# Nanobody design against a Schistosoma Rad60/SUMO-like domain-containing protein

Target: MSSRNFLKFGVEFNGDGQLFTLECPAVYDDIIYNVSRQFGIPESEISNYCLRKSENSGTTEYYTTEENCRLKTGDVVQLVEIPVSV

Starting nanobody, numbered sequentially rather than by an antibody scheme: QVQLVESGGGSVQAGGSLRLSCAASGSTFIFDFMGWYRQAPGKQRELVAAIDSELTGVYADFVKGRFTISRDNAKNTVYLQMNSLKPEDTAVYYCKAVKLPGGNLPYKTDYWGQGTQVTVSS

Here is the predicted structure of the unmutated complex.
Amino acid sequence: MSSRNFLKFGVEFNGDGQLFTLECPAVYDDIIYNVSRQFGIPESEISNYCLRKSENSGTTEYYTTEENCRLKTGDVVQLVEIPVSV
Amino acid sequence: QVQLVESGGGSVQAGGSLRLSCAASGSTFIFDFMGWYRQAPGKQRELVAAIDSELTGVYADFVKGRFTISRDNAKNTVYLQMNSLKPEDTAVYYCKAVKLPGGNLPYKTDYWGQGTQVTVSS
Repeated sequence: MSSRNFLKFGVEFNGDGQLFTLECPAVYDDIIYNVSRQFGIPESEISNYCLRKSENSGTTEYYTTEENCRLKTGDVVQLVEIPVSV
Repeated sequence: QVQLVESGGGSVQAGGSLRLSCAASGSTFIFDFMGWYRQAPGKQRELVAAIDSELTGVYADFVKGRFTISRDNAKNTVYLQMNSLKPEDTAVYYCKAVKLPGGNLPYKTDYWGQGTQVTVSS
């Protein structure tokens, strides 16, 4: 009777936010694909994007792989272009 | 024609509380989600909280448990209870309602309110 079979989260992109529901287990590659496509990012460009979460302490965290993705139901994250190395 | 009307904004001292309401009219369907966004002068608009039709809420990290979103599907109304208000919460708060594609609607449709001012004095 809980939502344990679904991941529900918010994503902001360019000042617009949407609520997403994905069936668990939701792997990072599926998350970034579904989110990017819903915001209209072409498939060829999805690899240029990642999820970013700002902590209350002012720390910013980027999710670029499964290993660093700690997205949970109730979270709001941002879809951003991966920073280009200088 | 769908219209969203916000109410409950105003001025309050830091540490105070406000309750925002947003009633949707002109719709016979339940929105897939409703939410609150805010925009302070010189800043981008940002999501504060959103809630889906199954009453699952999501919150931006800056909320820190101070705000609670709720929704009454029968009234097509979303609420934001804002407690422990801080001066940095000062902004125009916008209501948004979203209908996702399906049935008679081939694309996502966003509806926005006109905004209500929240001012928190130190």

All structures and binding outcomes here are predictions from modeled complexes, not measurements.

## CDR3 and the target's Asp16 region

The nanobody's p.Lys96Ser variant is predicted to be strongly affinity-reducing. Lys96, in CDR3, forms a salt bridge with the target's Asp16 and a hydrogen bond to the backbone of its Gly17. Serine is short and uncharged, so it probably cannot replace either, and the variant has no reliable modeled placement. The starting design remains the current lead.

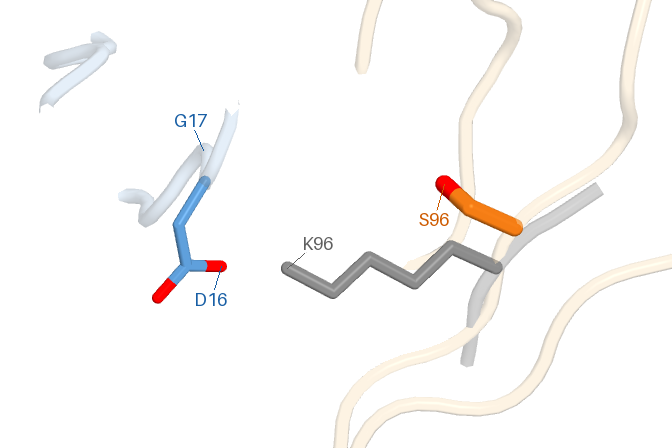
Close-up of p.Lys96Ser with target Asp16 and Gly17, showing the old side chain in gray, the new one in orange and target residues in blue. Each close-up shows one of several predicted models, with close polar atoms joined by dashes; the text goes by what most predictions agree on, which may be fewer bonds.

The p.Pro106Arg variant is predicted to bind the target better and becomes the current lead. Neither residue at this CDR3 position makes a lasting target contact, so any effect is probably indirect. Elsewhere, binder Asp61 gains a salt bridge with target Lys53, while binder Asp52 loses contact with target Leu19. Removing proline's backbone constraint may let the nanobody settle differently.

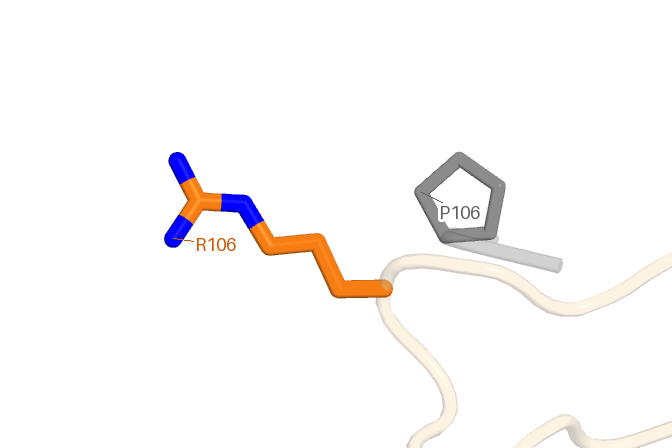
Close-up of p.Pro106Arg, with the old binder laid onto the new pose and no target residue near enough to draw.

Once p.Lys108Arg is in the sequence, predicted affinity is about unchanged. Arginine preserves this CDR3 position's salt bridge with target Asp16 but gives up lysine's contact with target Gln18. Either positive side chain seems adequate here, and the current lead keeps lysine.

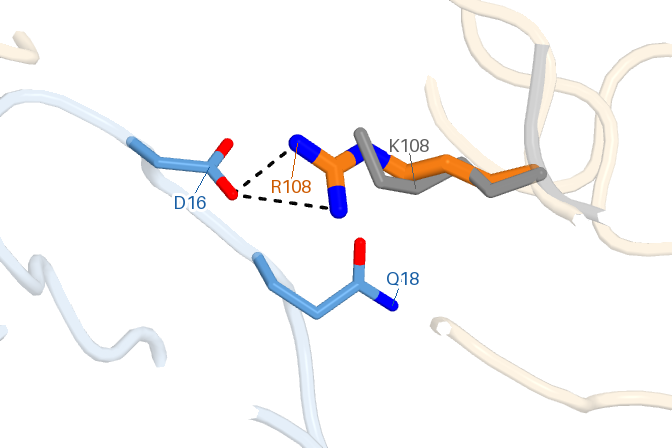
Close-up of p.Lys108Arg with target Asp16 and Gln18.

## CDR2 and the loops beside it

With p.Asp32Asn + p.Thr56Val + p.Leu105Thr, predicted binding is diminished. Position 32 in CDR1 stays off the target, and position 56 in CDR2 rests against target Lys8 either way. In CDR3, Leu105 lies against target Gln18 and Gln38, whereas the smaller, polar threonine contacts only Gln38, adding a hydrogen bond. Binder Asp61 also loses its salt bridge. These losses may outweigh the new bond, and the mutations are dropped.

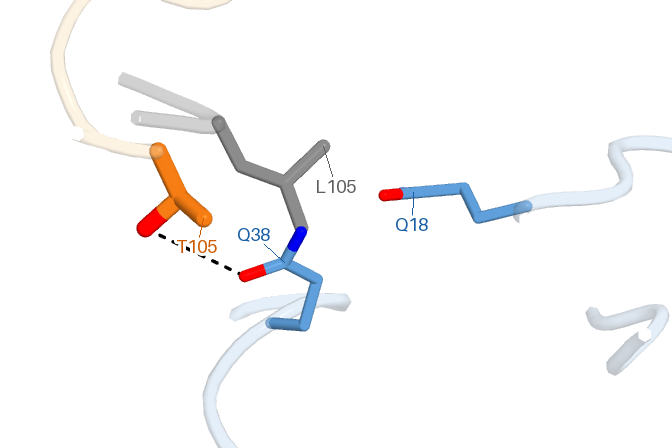
Close-up of p.Leu105Thr with target Gln18 and Gln38.

The combination p.Ile51Met + p.Val58Asp + p.Lys96His is strongly affinity-reducing in the prediction, yields no dependable complex and is discarded. In CDR2, Ile51 only grazes target Leu19, but Val58 nestles among the target's Phe9, Leu19, Gly74 and Val76. Putting a charge in that greasy patch is probably costly. Histidine also removes Lys96's long, charged side chain, so the blame cannot be assigned to one mutation.

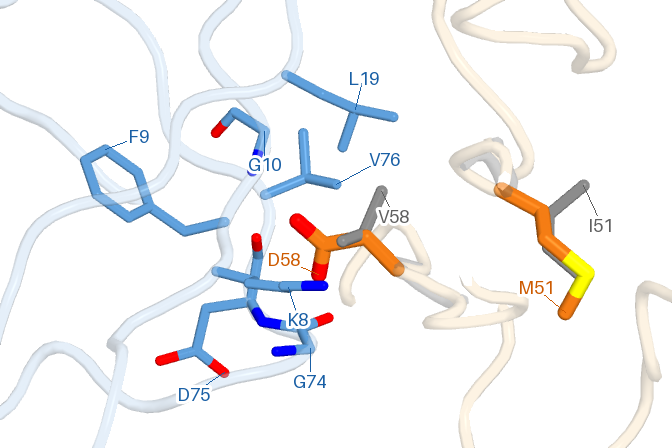
Close-up of p.Val58Asp and p.Ile51Met, laid onto the earlier design's pose, with target residues including Phe9, Leu19, Gly74 and Val76.

The p.Gly57Gln + p.Lys96His + p.Leu105Pro variant is expected to bind worse, so the current lead stands. CDR2 position 57 skims target Gly74 before and after. His96 loses lysine's bonds to target Asp16 and Gly17, and Pro105 keeps target Gln38 but loses Gln18; either loss could matter. This complex does model reliably, suggesting that His96 alone does not explain the previous collapse.

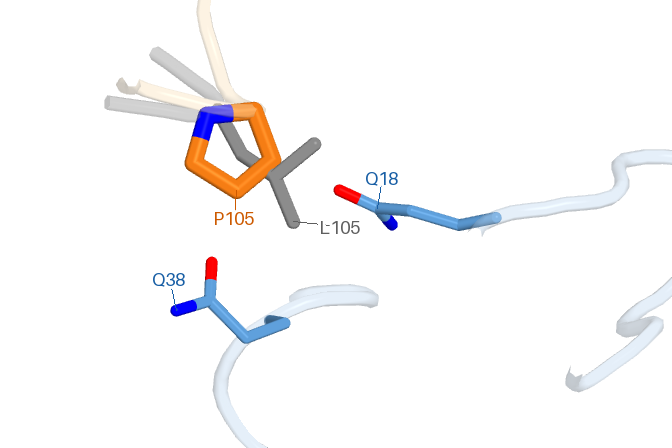
Close-up of p.Leu105Pro with target Gln18 and Gln38.

## Around the target's Gln18 and Leu19

Once p.Phe33Tyr is introduced, predicted affinity is higher, and this variant becomes the current lead. Phe33, in CDR1, lies against target Gln18 and Leu19. Tyrosine keeps both contacts and adds a hydrogen bond to Gln18. The site appears to suit a ring with a polar tip, which can cover the leucine while bonding to the glutamine.

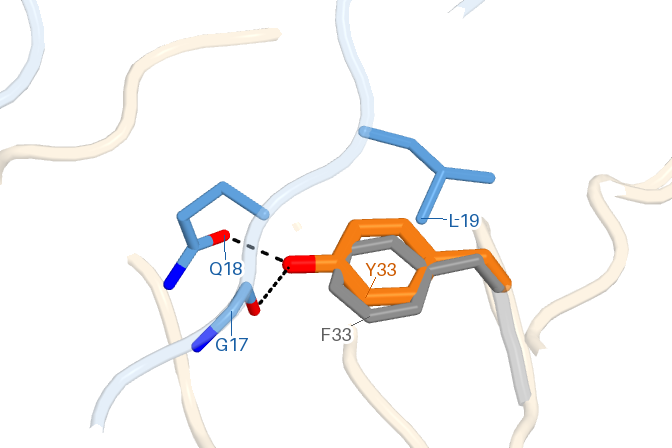
Close-up of p.Phe33Tyr with target Gly17, Gln18 and Leu19.

With p.Ile51Leu, modeled binding is greatly diminished, and isoleucine stays. Both CDR2 side chains merely brush target Leu19, so the contacts do not explain the result. Moving the side chain's branch point might disturb the nanobody's own packing beneath the loop.

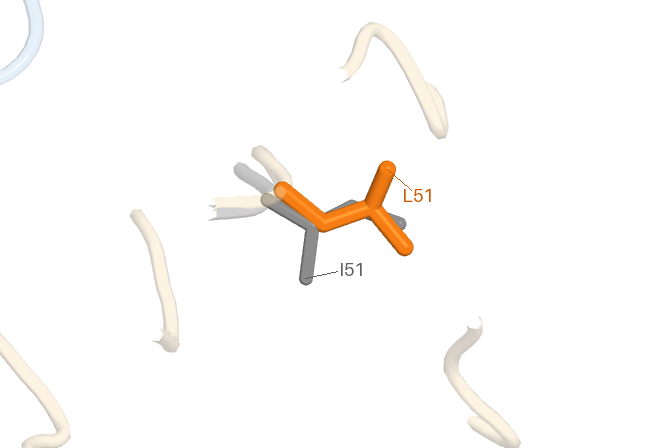
Close-up of p.Ile51Leu, with no target residue near enough to draw.

The p.Glu54Trp + p.Lys108Val pair is predicted to be strongly affinity-reducing and is not kept. Glu54, in CDR2, forms a salt bridge with target Lys8, which neutral tryptophan cannot make. Lys108 now touches only target Gln18, and valine has much less reach. Without a trustworthy modeled complex, the two effects cannot be separated.

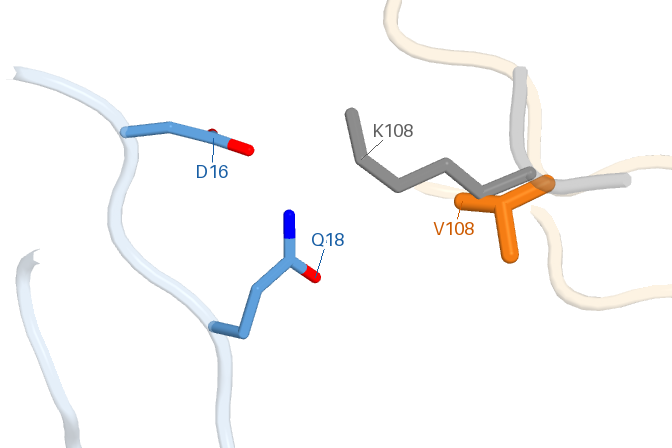
Close-up of p.Lys108Val, laid onto the earlier design's pose, with target Asp16 and Gln18.

The p.Gly102Asn + p.Leu105Ile + p.Lys108Arg variant is predicted to bind better, and all three CDR3 mutations enter the current lead. Position 102 has no stable target contact either way. Ile105 retains leucine's contacts with target Gln18, Phe20 and Gln38 and adds a backbone hydrogen bond to Gln38. Arg108 forms a salt bridge with target Asp16 and a hydrogen bond to Gln18, while binder Tyr33 gains a bond to target Leu19's backbone. Arg108 alone was neutral earlier, so the benefit may depend on its surroundings or come from the accompanying mutations.

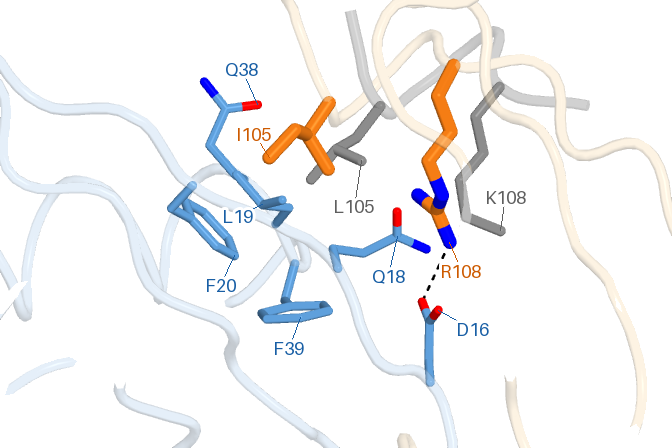
Close-up of p.Leu105Ile and p.Lys108Arg with target residues including Asp16, Gln18, Phe20 and Gln38.

## The Gly74 and Gln38 sides of the target

Once p.Tyr59Leu + p.Tyr107Gly is in the sequence, expected affinity is higher, making this the current lead. CDR2 position 59 hydrogen-bonds to target Gly74 backbone to backbone, which leucine does as readily as tyrosine. CDR3 position 107 makes no persistent target contact in either form. Binder Asp61 gains contact with target Glu55 and binder Arg106 loses a backbone bond to target Gln38, but these shifts do not clearly explain the gain.

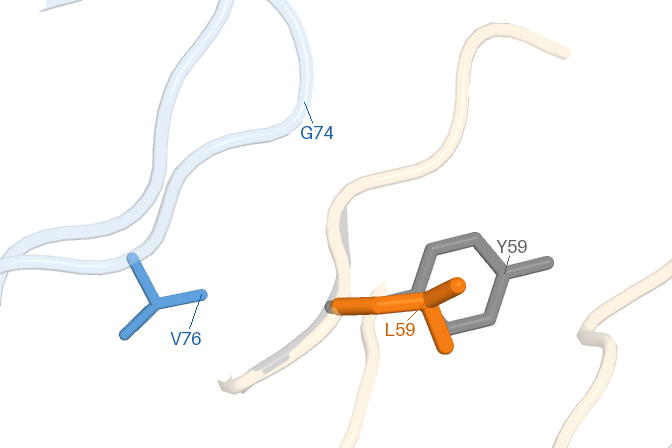
Close-up of p.Tyr59Leu with target Gly74 and Val76.

With p.Leu59Pro + p.Arg106Asn, predicted binding is sharply diminished, no convincing complex emerges, and the current lead is retained. Proline lacks a backbone NH and restricts the chain, which could break position 59's pairing with target Gly74. Arg106 rests against target Gln38, near the similarly charged Arg37. Asparagine would relieve that repulsion but might lose the contact.

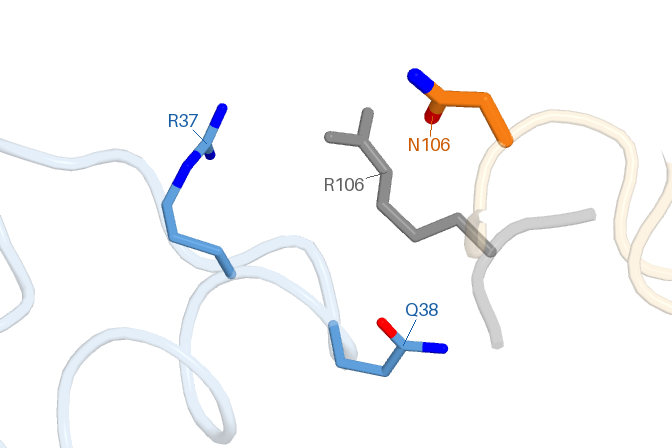
Close-up of p.Arg106Asn with target Arg37 and Gln38.

The p.Tyr33Val + p.Gly57Asn + p.Asn104His variant is strongly affinity-reducing in the model and is set aside. Val33 still touches target Leu19 but loses both of tyrosine's hydrogen bonds and all contact with target Gln18. Position 57 stays marginal beside target Gly74. In CDR3, His104 hydrogen-bonds to target Gln38, which asparagine only grazed, but that apparently cannot offset the losses, which include binder Asp61's salt bridge.

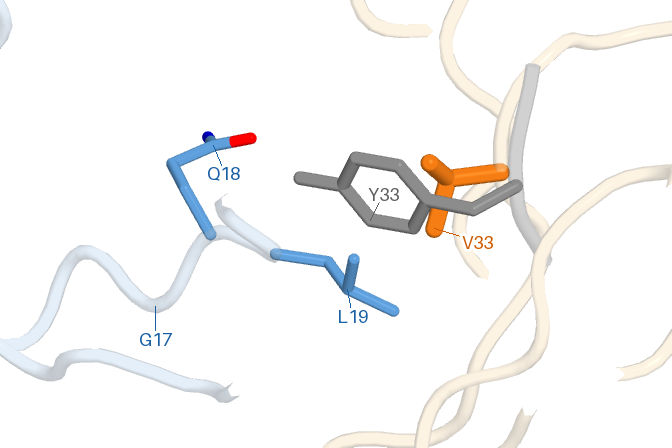
Close-up of p.Tyr33Val with target Gly17, Gln18 and Leu19.

The p.Tyr33Phe + p.Val98Ile + p.Ile105Phe variant is predicted to bind far worse, cannot be placed reliably and is not adopted. Phe33 lacks the hydroxyl for hydrogen bonding. The other two mutations enlarge CDR3 side chains: Val98 skims target Gln18, and Ile105 fits against target Gln18, Phe20 and Gln38. Crowding may therefore add to the loss of polar contacts.

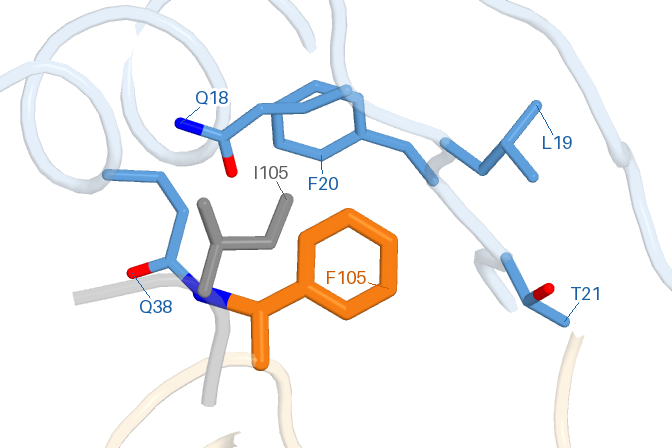
Close-up of p.Ile105Phe with target residues including Gln18, Phe20 and Gln38.

## Charged contacts and the central strand

Once p.Glu54Tyr is introduced, predicted affinity is much lower, so glutamate stays. Its salt bridge with target Lys8 gives way to a glancing contact from tyrosine. Together with the earlier tryptophan variant, this suggests that Lys8 needs an opposite charge here and that an aromatic ring is a poor substitute.

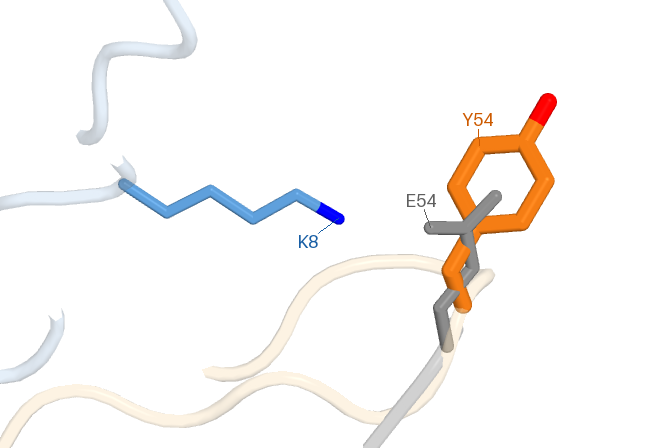
Close-up of p.Glu54Tyr with target Lys8.

With p.Arg108Pro, computed binding is diminished, and arginine is kept. Proline loses the salt bridge with target Asp16 and hardly reaches Gln18, although binder Lys96 resumes pairing with Asp16. Binder Tyr33 also loses its hydrogen bond to Gln18, and binder Ile105 leaves target Gln18 and Phe20. The disturbance seems to spread to neighboring contacts.

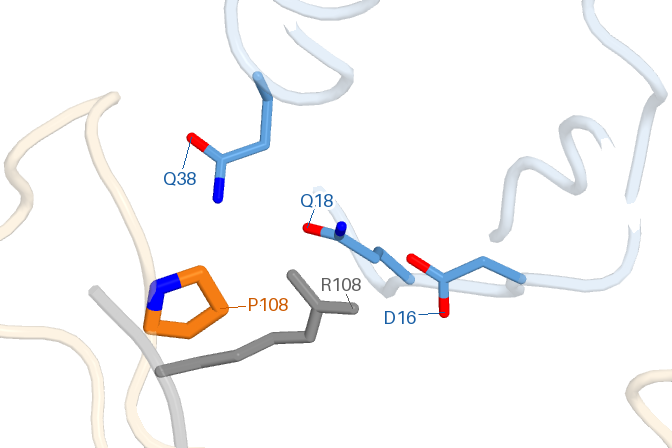
Close-up of p.Arg108Pro with target Asp16, Gln18 and Gln38.

The p.Tyr33Arg + p.Asn104Phe combination is predicted to be strongly affinity-reducing, gives no credible complex and is dropped. Arginine can donate hydrogen bonds, but it probably cannot reproduce the fit of tyrosine's ring against target Gln18 and Leu19. Phe104 adds bulk where asparagine brushed target Gln38 and may also contribute.

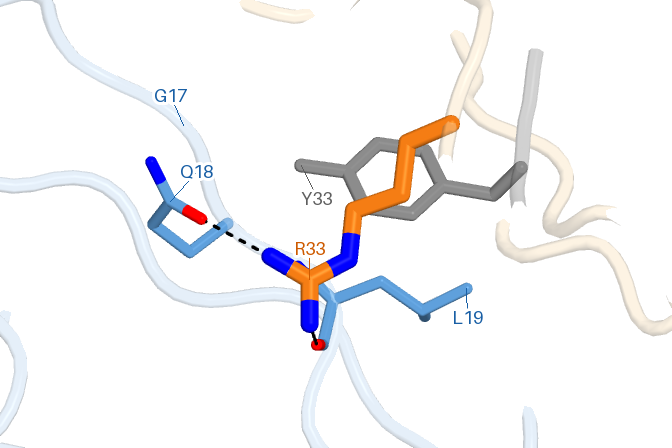
Close-up of p.Tyr33Arg with target Gly17, Gln18 and Leu19.

The p.Val58Leu variant is expected to bind far worse, and the current lead keeps valine. The complex no longer models reliably, even though leucine is also hydrophobic. The space among target Phe9, Leu19, Gly74 and Val76 therefore seems to select for size and shape as well as nonpolar character.

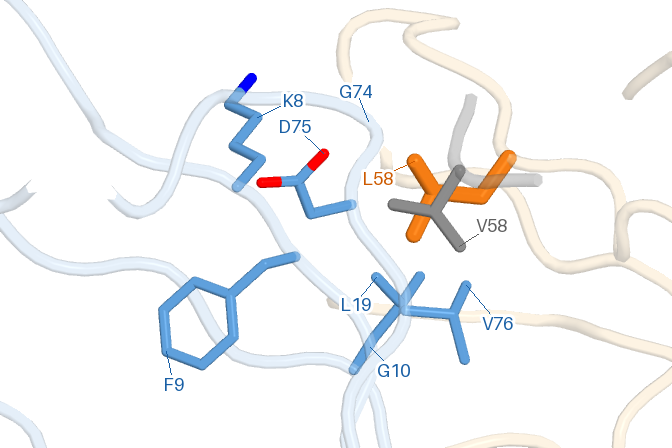
Close-up of p.Val58Leu, with target residues including Phe9, Leu19, Gly74 and Val76.

Once p.Tyr33Phe is made on its own, predicted affinity is much lower, and tyrosine stays. The ring still lies against target Gln18 and Leu19, but the hydrogen bonds to Gln18 and to Leu19's backbone disappear. Binder Lys96 regains its salt bridge with target Asp16 without rescuing the result. This reversal supports the inference that the hydroxyl itself matters.

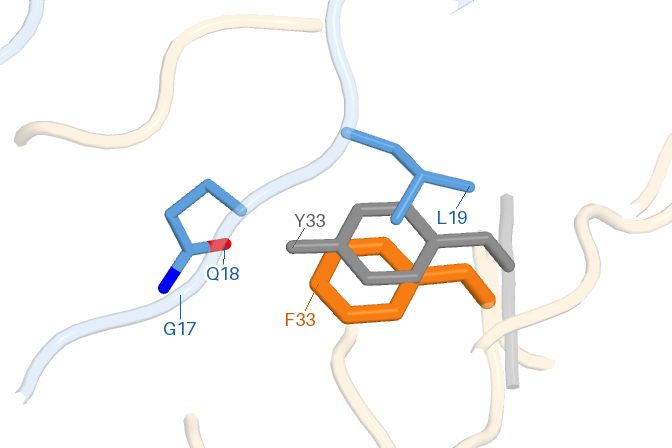
Close-up of p.Tyr33Phe with target Gly17, Gln18 and Leu19.

## The whole interface

The best design carries p.Phe33Tyr + p.Tyr59Leu + p.Gly102Asn + p.Leu105Ile + p.Pro106Arg + p.Tyr107Gly + p.Lys108Arg. It is predicted to bind far better than the starting nanobody, with a confidently modeled interface.

Final sequence: QVQLVESGGGSVQAGGSLRLSCAASGSTFIFDYMGWYRQAPGKQRELVAAIDSELTGVLADFVKGRFTISRDNAKNTVYLQMNSLKPEDTAVYYCKAVKLPNGNIRGRTDYWGQGTQVTVSS

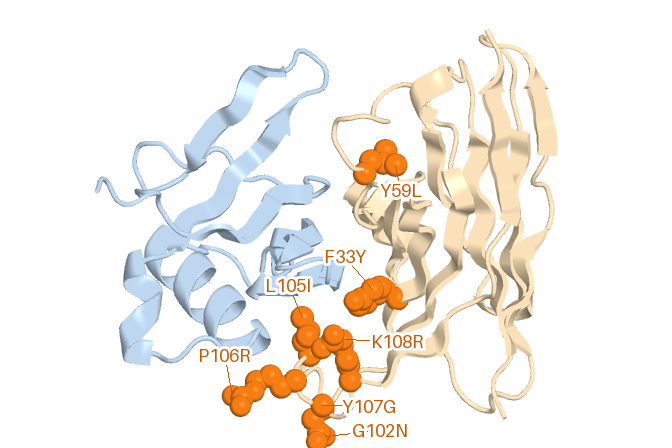
The whole final complex, with the target in pale blue, the binder in pale orange and side chains that differ from the start as orange spheres.

The predictions favor a binder that combines close packing with hydrogen bonds along the target's Asp16 to Phe20 stretch. On the nanobody, that means tyrosine at 33 against target Gln18 and Leu19, lysine at 96 reaching target Gly17, and a long, positive side chain at 108 facing target Asp16. A branched aliphatic residue at 105 suits target Phe20 and Gln38, though it is never tested alone.

In CDR2, the predictions favor glutamate at 54 opposite target Lys8, a compact valine at 58, isoleucine at 51, and a backbone at 59 free to pair with target Gly74. The binder's Tyr37, Leu47 and Asp52 also make persistent contacts but are untested.

The models argue against removing Tyr33's hydroxyl, shortening Lys96, replacing Glu54 with an aromatic residue, enlarging or charging Val58, and placing proline at 108 or probably 59. Even a swap as mild as isoleucine to leucine can carry a large predicted cost.